# Fitting an antibody to the helices and strand of a DHHA1 domain

How can an antibody grip a surface where greasy side chains lie among charges and polar backbone groups? Covering nonpolar atoms is generally favorable, but a polar group that loses its water needs a new partner. A DHHA1 domain-containing protein from a Flavobacteriales bacterium poses this problem where a helical stretch lies beside a strand and a loop.

Target sequence: MNYGLSVKGVRLAAFFMERPDRVKISMRSKGLLPVDRFLSAHFDGGGHANAAGGQSTAPLPEVVARFMELLPSFIAAHPE

Starting antibody Fv: VH: EVQLQQSGTVLARPGTSVKMSCKASGYTSDNYLVHWVKQRPGQGLEWIGSIVPVFGIANYKQKFKGKAKLTAVTSASTAYMEVNSLTNEDSAVYYCTRLDIGPPEEYWGQGTLVTVSA VL: DIQMTQTTSSLSASLGDRVTIGCRASQDISNLLNWYQQKPDGAVRLLIYYASNLHSGVPSRFSGSGSGTHFSLTISNLEQEDIGTYFCHQFYSYPPTFGSGTKLEIK

Predicted starting complex, target first:
Amino acid sequence: MNYGLSVKGVRLAAFFMERPDRVKISMRSKGLLPVDRFLSAHFDGGGHANAAGGQSTAPLPEVVARFMELLPSFIAAHPE
Amino acid sequence: EVQLQQSGTVLARPGTSVKMSCKASGYTSDNYLVHWVKQRPGQGLEWIGSIVPVFGIANYKQKFKGKAKLTAVTSASTAYMEVNSLTNEDSAVYYCTRLDIGPPEEYWGQGTLVTVSA
Amino acid sequence: DIQMTQTTSSLSASLGDRVTIGCRASQDISNLLNWYQQKPDGAVRLLIYYASNLHSGVPSRFSGSGSGTHFSLTISNLEQEDIGTYFCHQFYSYPPTFGSGTKLEIK
């Protein structure tokens, strides 16, 4: 099962892909929002500042909720 | 000038249900998370659960699974919580909080007082 | 569940004082901790996010510090409007949990 998120004003997109053993996360951003740092800090991930991937073995509802909970503070700490 | 308005005080009898609402004004974003928090008189704050309205995905603290039901109507910018099988232990103020992603902001509703008495 | 402990349940201080409120986590939560103020009328607002960042619109006399398991909120130059109850809150793991609160009264 796949879920997509597009955030106006921040120029950020995320995609959640449910797999048998984990949830995969893909993020893209524009400007000075280093999504690779967000994913490496919280979702066992990495990549480039504007295009990165991550993952979690938690159930999809928990992964999505954690993502939504953590992201606003990260965005606020990177105001560009 | 963004505000969360929660529904009014509820006086309820044991064994009934209550459905309360949390409406955001001044918003155009669909990308947010809503938490629900319980505070019994003279007590601290207890997390009940959360919902991501755009996906319709809810998570609950274990003790509230089957006790609370979280829903949302994204087009109305309104989240709901229904608490069933009310007892005196459910008498509390219930807060909703909204965590927006873009722009990143956190808002709290004014609380809904629920009093359960025979 | 991660237990958040605020050892001091109430505090009485004078206008202009500097007060410090502590919070302890039962395990390492990095800096994933917020501080909230609940006014006597029940209104709640975010003060500090990520342990040390001041939320917009919050007076600069509020500050937060700590990481790992030990955190503190400091209010300098205490004002009448600062009365209320202060809660720490971890969102490192589910379920997110709150401290029991520290009630601040003005002498």

None of these binders has been made or tested, so the structures and binding effects are all predictions. HC and LC mark the antibody's heavy and light chains, each numbered sequentially, and residues without either prefix belong to the target.

## The target's loop and helical face

A candidate with HC G102E, in CDR-H3, binds about as well as the starting design: true or false? False; it is predicted to bind far better. Glycine only grazes Val7 and Lys8, whereas glutamate rests against Val7 and hydrogen-bonds to the Gly9 backbone. Its methylenes and carboxylate seem to suit a loop offering both nonpolar surface and backbone partners. The substitution is kept.

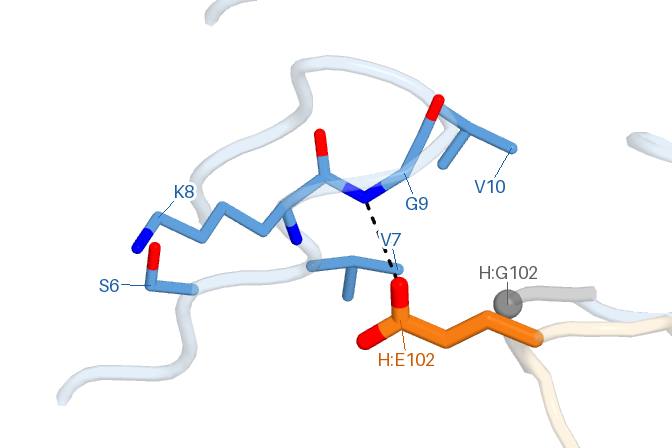
HC G102E beside target Ser6 to Val10, with the old side chain gray, the new one orange and target residues blue. These views use one predicted model apiece and draw its polar contacts as dashes; the discussion ignores those that don't recur across predictions.

Will the target be bound less tightly after HC L33R, in CDR-H1? Yes, far less tightly in the prediction, so leucine stays. Leucine lies against Ala65, Met68 and Glu69. The variant cannot be placed reliably, but a long, charged side chain plausibly fits poorly against alanine and methionine.

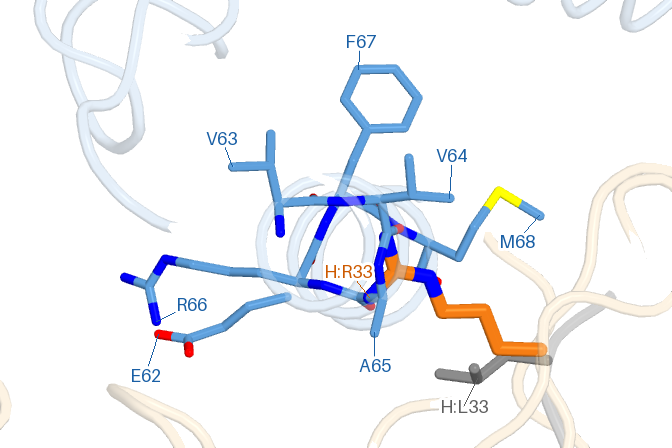
HC L33R, overlaid on the earlier design's pose, with target Glu62 to Met68.

Is binding preserved with HC L33I plus LC Y94F, in CDR-L3? It is predicted to improve, and both are kept. Isoleucine holds Ala65 and Met68 but leaves Glu69. Phenylalanine retains Glu62 and Ala65, giving up tyrosine's packing and backbone hydrogen bond at Arg66. Elsewhere, HC Asn59 and HC Glu102 gain hydrogen bonds to the backbones of Pro61 and Val10, respectively. The interface may settle better, though neither substitution can take the credit alone.

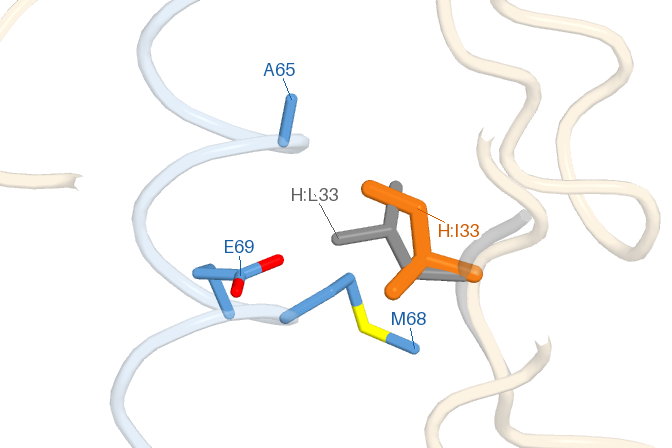
HC L33I with target Ala65, Met68 and Glu69.

## Where strand meets helix

Does the grip loosen with HC F55L in CDR-H2 and HC L99V in CDR-H3? Yes, modelled binding is weaker, and both are dropped. Phenylalanine spans Tyr3, Gly4, Leu5, Phe16 and Val64, of which leucine reaches only Val64. At HC position 99, valine keeps Pro72 but loses Glu69. The smaller side chains probably leave too much surface uncovered.

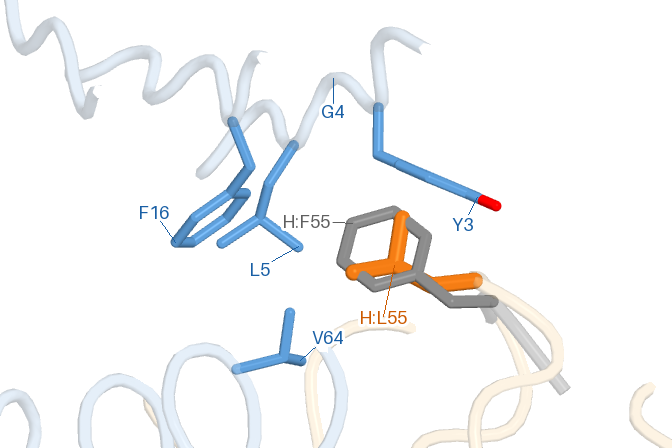
HC F55L with target Tyr3, Gly4, Leu5, Phe16 and Val64.

Is it true that HC V52M, in CDR-H2, with HC E102Q matches the best design so far? No, predicted binding is far worse, and neither is kept. Methionine adds Ala65 to valine's contacts with Val64 and Met68. Glutamine touches Val7 and Val10 but lacks glutamate's hydrogen bonds to the Gly9 and Val10 backbone. The loop may prefer a carboxylate, although methionine's bulk could also contribute.

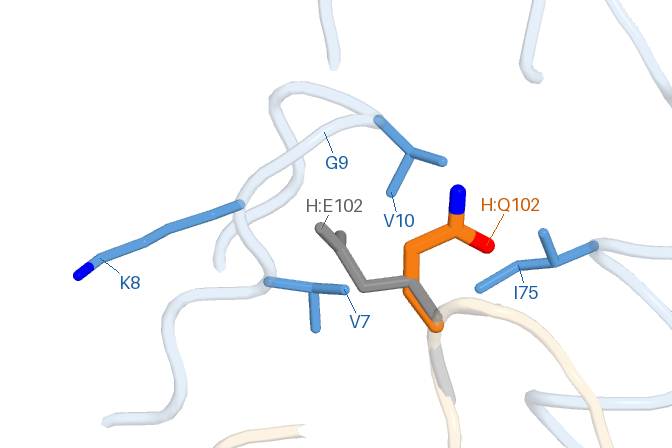
HC E102Q with target Val7 to Val10 and Ile75.

## Along the helical stretch

Will binding weaken with HC D100E, in CDR-H3, and LC F94Y? Yes, it is computed to weaken, so both are discarded. Either acid merely brushes Pro72. Tyrosine regains its hydrogen bond to the Arg66 backbone, while HC Asn59 loses its own to Pro61. A bond gained locally need not improve the whole interface.

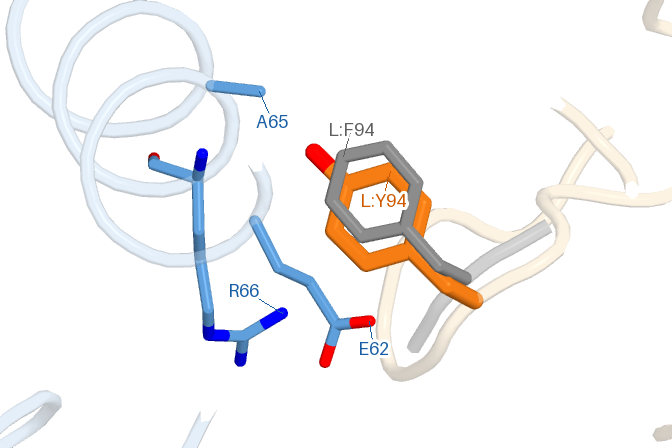
LC F94Y with target Glu62, Ala65 and Arg66.

Does binding hold up under HC I33R and the framework substitution LC Y49I? No, it falls steeply in the prediction, and the pair is rejected. The original isoleucine covers Ala65 and Met68, and the tyrosine meets Ser73. No dependable structure emerges for the variant, but arginine is again a suspect, given its effect alone.

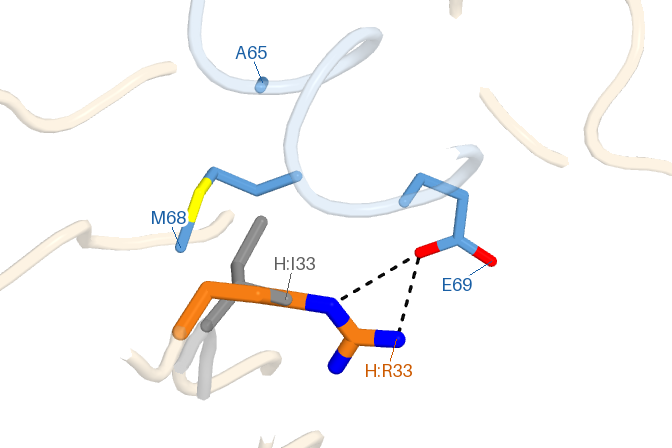
HC I33R with target Ala65, Met68 and Glu69.

LC L32I, in CDR-L1, leaves binding about the same: true or false? True, as predicted here, and leucine stays. Both isomers lean on Leu70. LC Tyr50 gains contacts with His42 and Phe74, while LC Phe91 loses Arg66 and Leu70 and HC Phe55 loses Phe16. These shifts may cancel.

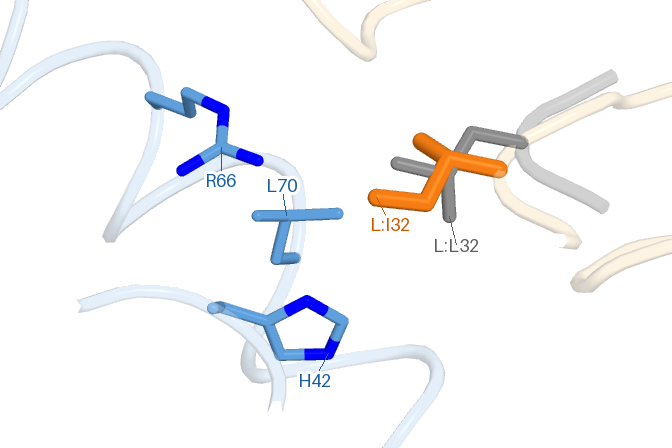
LC L32I with target His42, Arg66 and Leu70.

## Around Pro61 and the neighboring strand

Is the target held less tightly after HC I57Y, in CDR-H2? Yes, predicted binding is far weaker, so isoleucine remains. It nestles against Tyr3, Pro61 and Val64, whereas tyrosine meets only Pro61. HC Glu102 also loses its hydrogen bond to Val10, suggesting that the large ring disturbs the fit beyond its own surroundings.

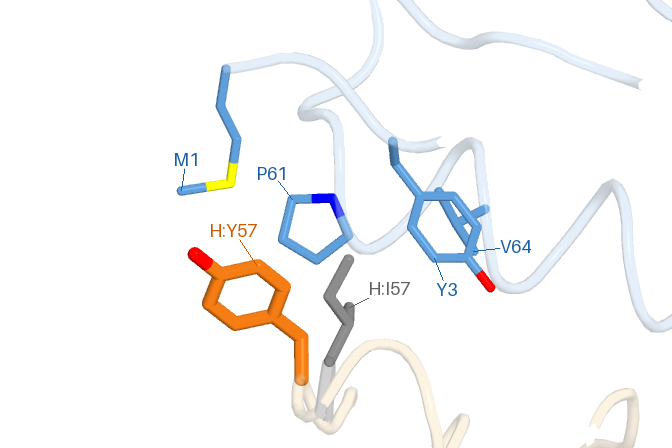
HC I57Y with target Met1, Tyr3, Pro61 and Val64.

Is binding maintained with HC A58D and HC N59P, in the same loop? No, it is predicted to decline, and neither is adopted. Alanine skims Pro61, and aspartate finds no lasting partner. Proline keeps asparagine's packing against Pro61 but loses Glu62 and the backbone hydrogen bond. Its lack of a donor may explain part of the decline.

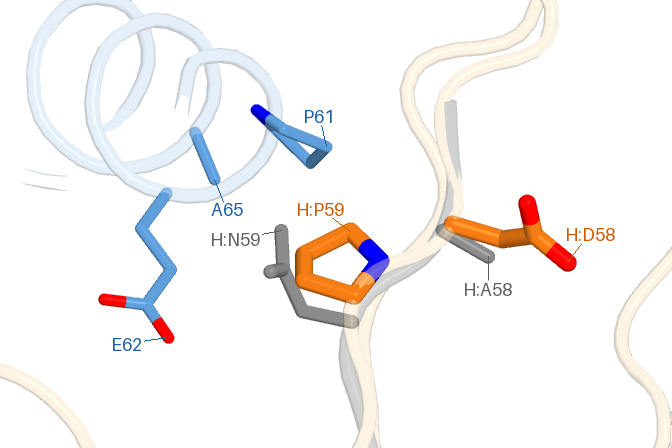
HC N59P and HC A58D with target Pro61, Glu62 and Ala65.

A candidate with HC Y32H, in CDR-H1, and HC F55Y equals the best design so far: true or false? False; modelled binding is worse, and it is set aside. HC position 32 scarcely reaches Met68 either way. The new tyrosine keeps Tyr3 and Val64 and hydrogen-bonds to the Gly4 backbone, but loses Leu5 and Phe16. Satisfying its hydroxyl may pull the ring off that nonpolar patch.

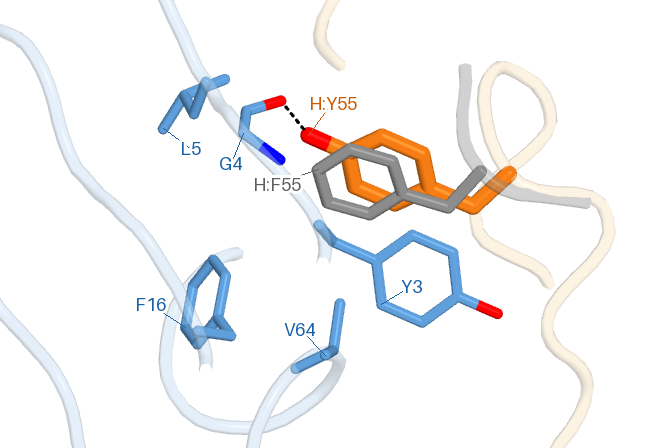
HC F55Y with target Tyr3, Gly4, Leu5, Phe16 and Val64.

Will HC N31H and HC I33P, both in CDR-H1, loosen binding? Yes, greatly in the prediction, so both are dropped. Asparagine touches Leu5 and hydrogen-bonds to the Ser6 backbone, while isoleucine covers Ala65 and Met68. The variant's placement is uncertain, but histidine might miss that bond and proline might distort the antibody loop.

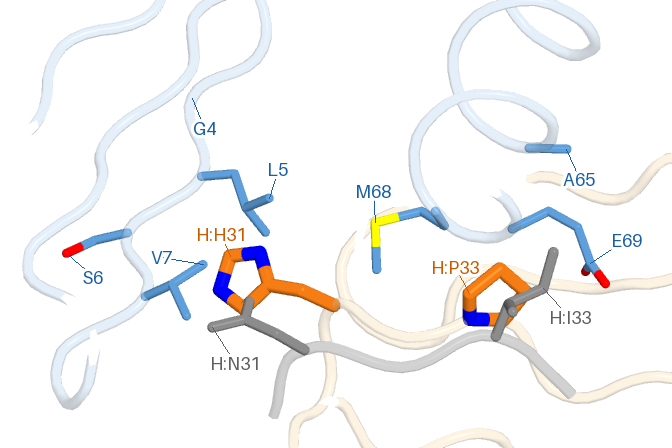
HC N31H and HC I33P, overlaid on the earlier design's pose, with target Gly4 to Val7, Ala65, Met68 and Glu69.

## Light-chain contacts and the heavy-chain loops

Is binding preserved with HC V54K in CDR-H2 and LC Y50H in CDR-L2? Preserved and improved, by prediction, and both are carried forward. Lysine, like valine, stays at the fringe near Leu5. Histidine trades tyrosine's packing against Leu70 and Ser73 for a hydrogen bond to Ser73. A compact polar ring may suit that serine, though its effect cannot be separated from lysine's.

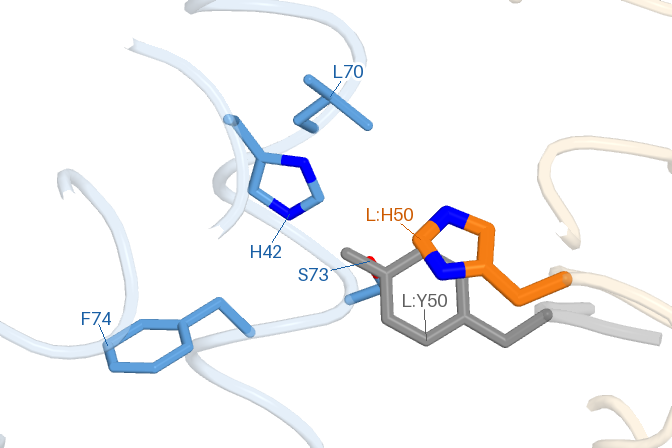
LC Y50H with target His42, Leu70, Ser73 and Phe74.

Is it true that LC F91M, in CDR-L3, binds about as well as the best design so far? Yes, the predictions are about equal, and phenylalanine stays. Methionine loses Leu70 but keeps Glu69 and the hydrogen bond to Arg66. That bond comes from the antibody's backbone, which may explain the tolerance.

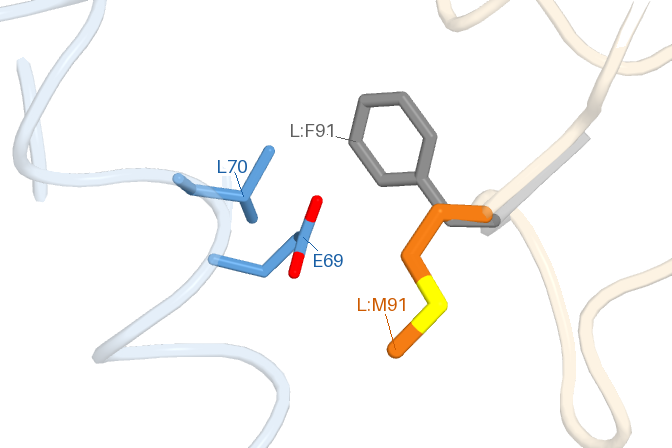
LC F91M with target Glu69 and Leu70.

Does affinity drop when HC F55L is paired with HC N59D? Yes, predicted affinity drops sharply, and neither is kept. The new contacts cannot be assigned with confidence. Leucine removes the ring bridging strand and helix, and aspartate lacks the amide donor that asparagine offers Pro61, so both may contribute.

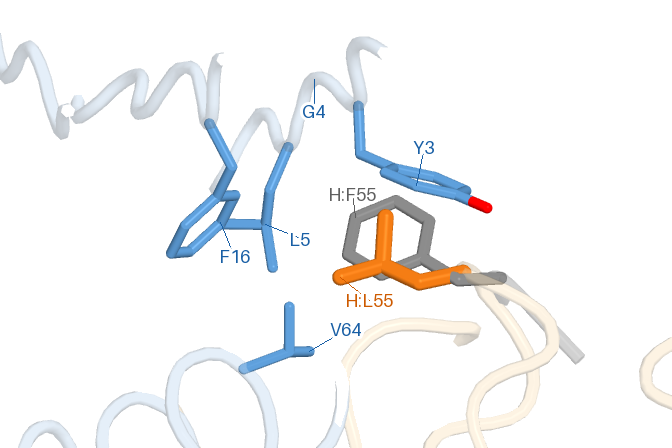
HC F55L, overlaid on the earlier design's pose, with target Tyr3, Gly4, Leu5, Phe16 and Val64.

Is binding retained with HC L99Q and LC F91Y? No, computed binding is much reduced, and both are rejected. Glutamine exchanges leucine's packing against Glu69 and Pro72 for a hydrogen bond to the Glu69 backbone. Tyrosine keeps Arg66 and Leu70 but leaves Glu69. Hydrogen bonds from HC His35 to Glu69 and from HC Glu102 to the target loop also disappear, probably outweighing the new one.

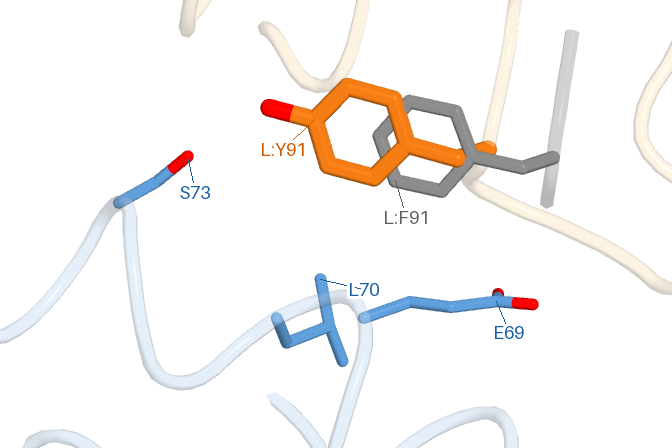
LC F91Y with target Glu69, Leu70 and Ser73.

HC P104V in CDR-H3 with LC S93H in CDR-L3 makes little difference: true or false? False; predicted binding is worse, and neither is adopted. Proline rests on Pro72 and Ala76, while valine reaches only Pro72. Histidine loses serine's faint touch on Arg66. Proline's ring may both cover the helix and steady its own loop.

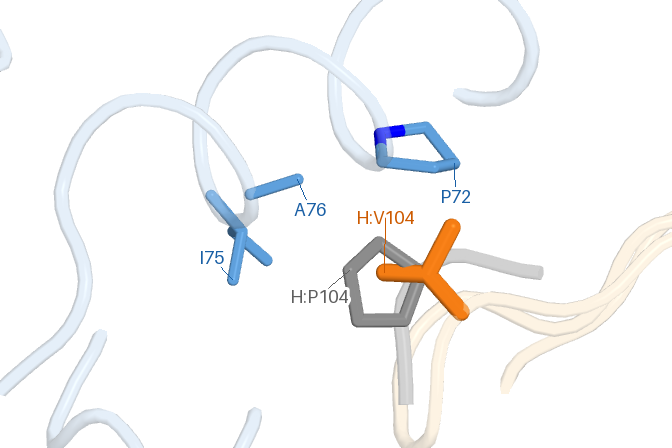
HC P104V with target Pro72, Ile75 and Ala76.

## The whole interface

The best design overall carries HC L33I, V54K and G102E with LC Y50H and Y94F. Its interface is modelled with confidence, and it is predicted to bind far better than the starting antibody.

Its sequence: VH: EVQLQQSGTVLARPGTSVKMSCKASGYTSDNYIVHWVKQRPGQGLEWIGSIVPKFGIANYKQKFKGKAKLTAVTSASTAYMEVNSLTNEDSAVYYCTRLDIEPPEEYWGQGTLVTVSA VL: DIQMTQTTSSLSASLGDRVTIGCRASQDISNLLNWYQQKPDGAVRLLIYHASNLHSGVPSRFSGSGSGTHFSLTISNLEQEDIGTYFCHQFYSFPPTFGSGTKLEIK

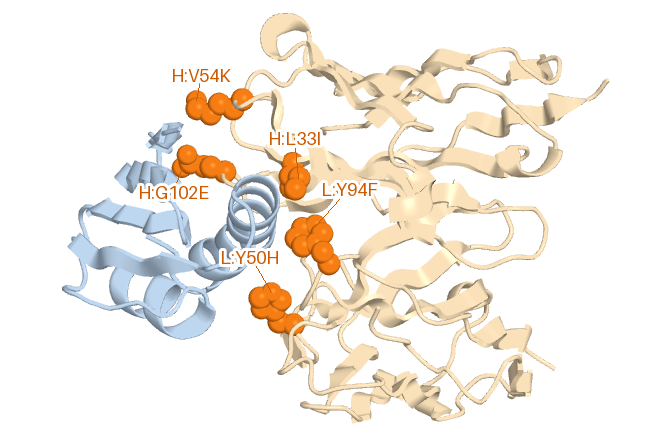
The final complex, with the target pale blue, the binder pale orange and side chains that differ from the start as orange spheres.

What does this target want? The predictions favor a closely fitted nonpolar center. HC Phe55 bridges strand and helix, while HC Ile33, Val52 and Ile57 cover the patch around target Val64 and Met68. HC Leu99, Ile101 and Pro104 surround target Pro72.

Around that center they favor well-placed polar groups, above all HC Glu102 against the loop backbone, the only gain traced to a single substitution. HC Asn31, His35 and Asn59 and LC His50 supply further hydrogen bonds. Phenylalanine looks preferable to tyrosine at LC position 94, though only paired substitutions support this. LC positions 32 and 91 tolerate the nonpolar alternatives tried.

The predictions argue most directly against arginine at HC position 33 and tyrosine at HC position 57. With less certainty, they also discourage shrinking the central side chains or trading their packing for a new hydrogen bond.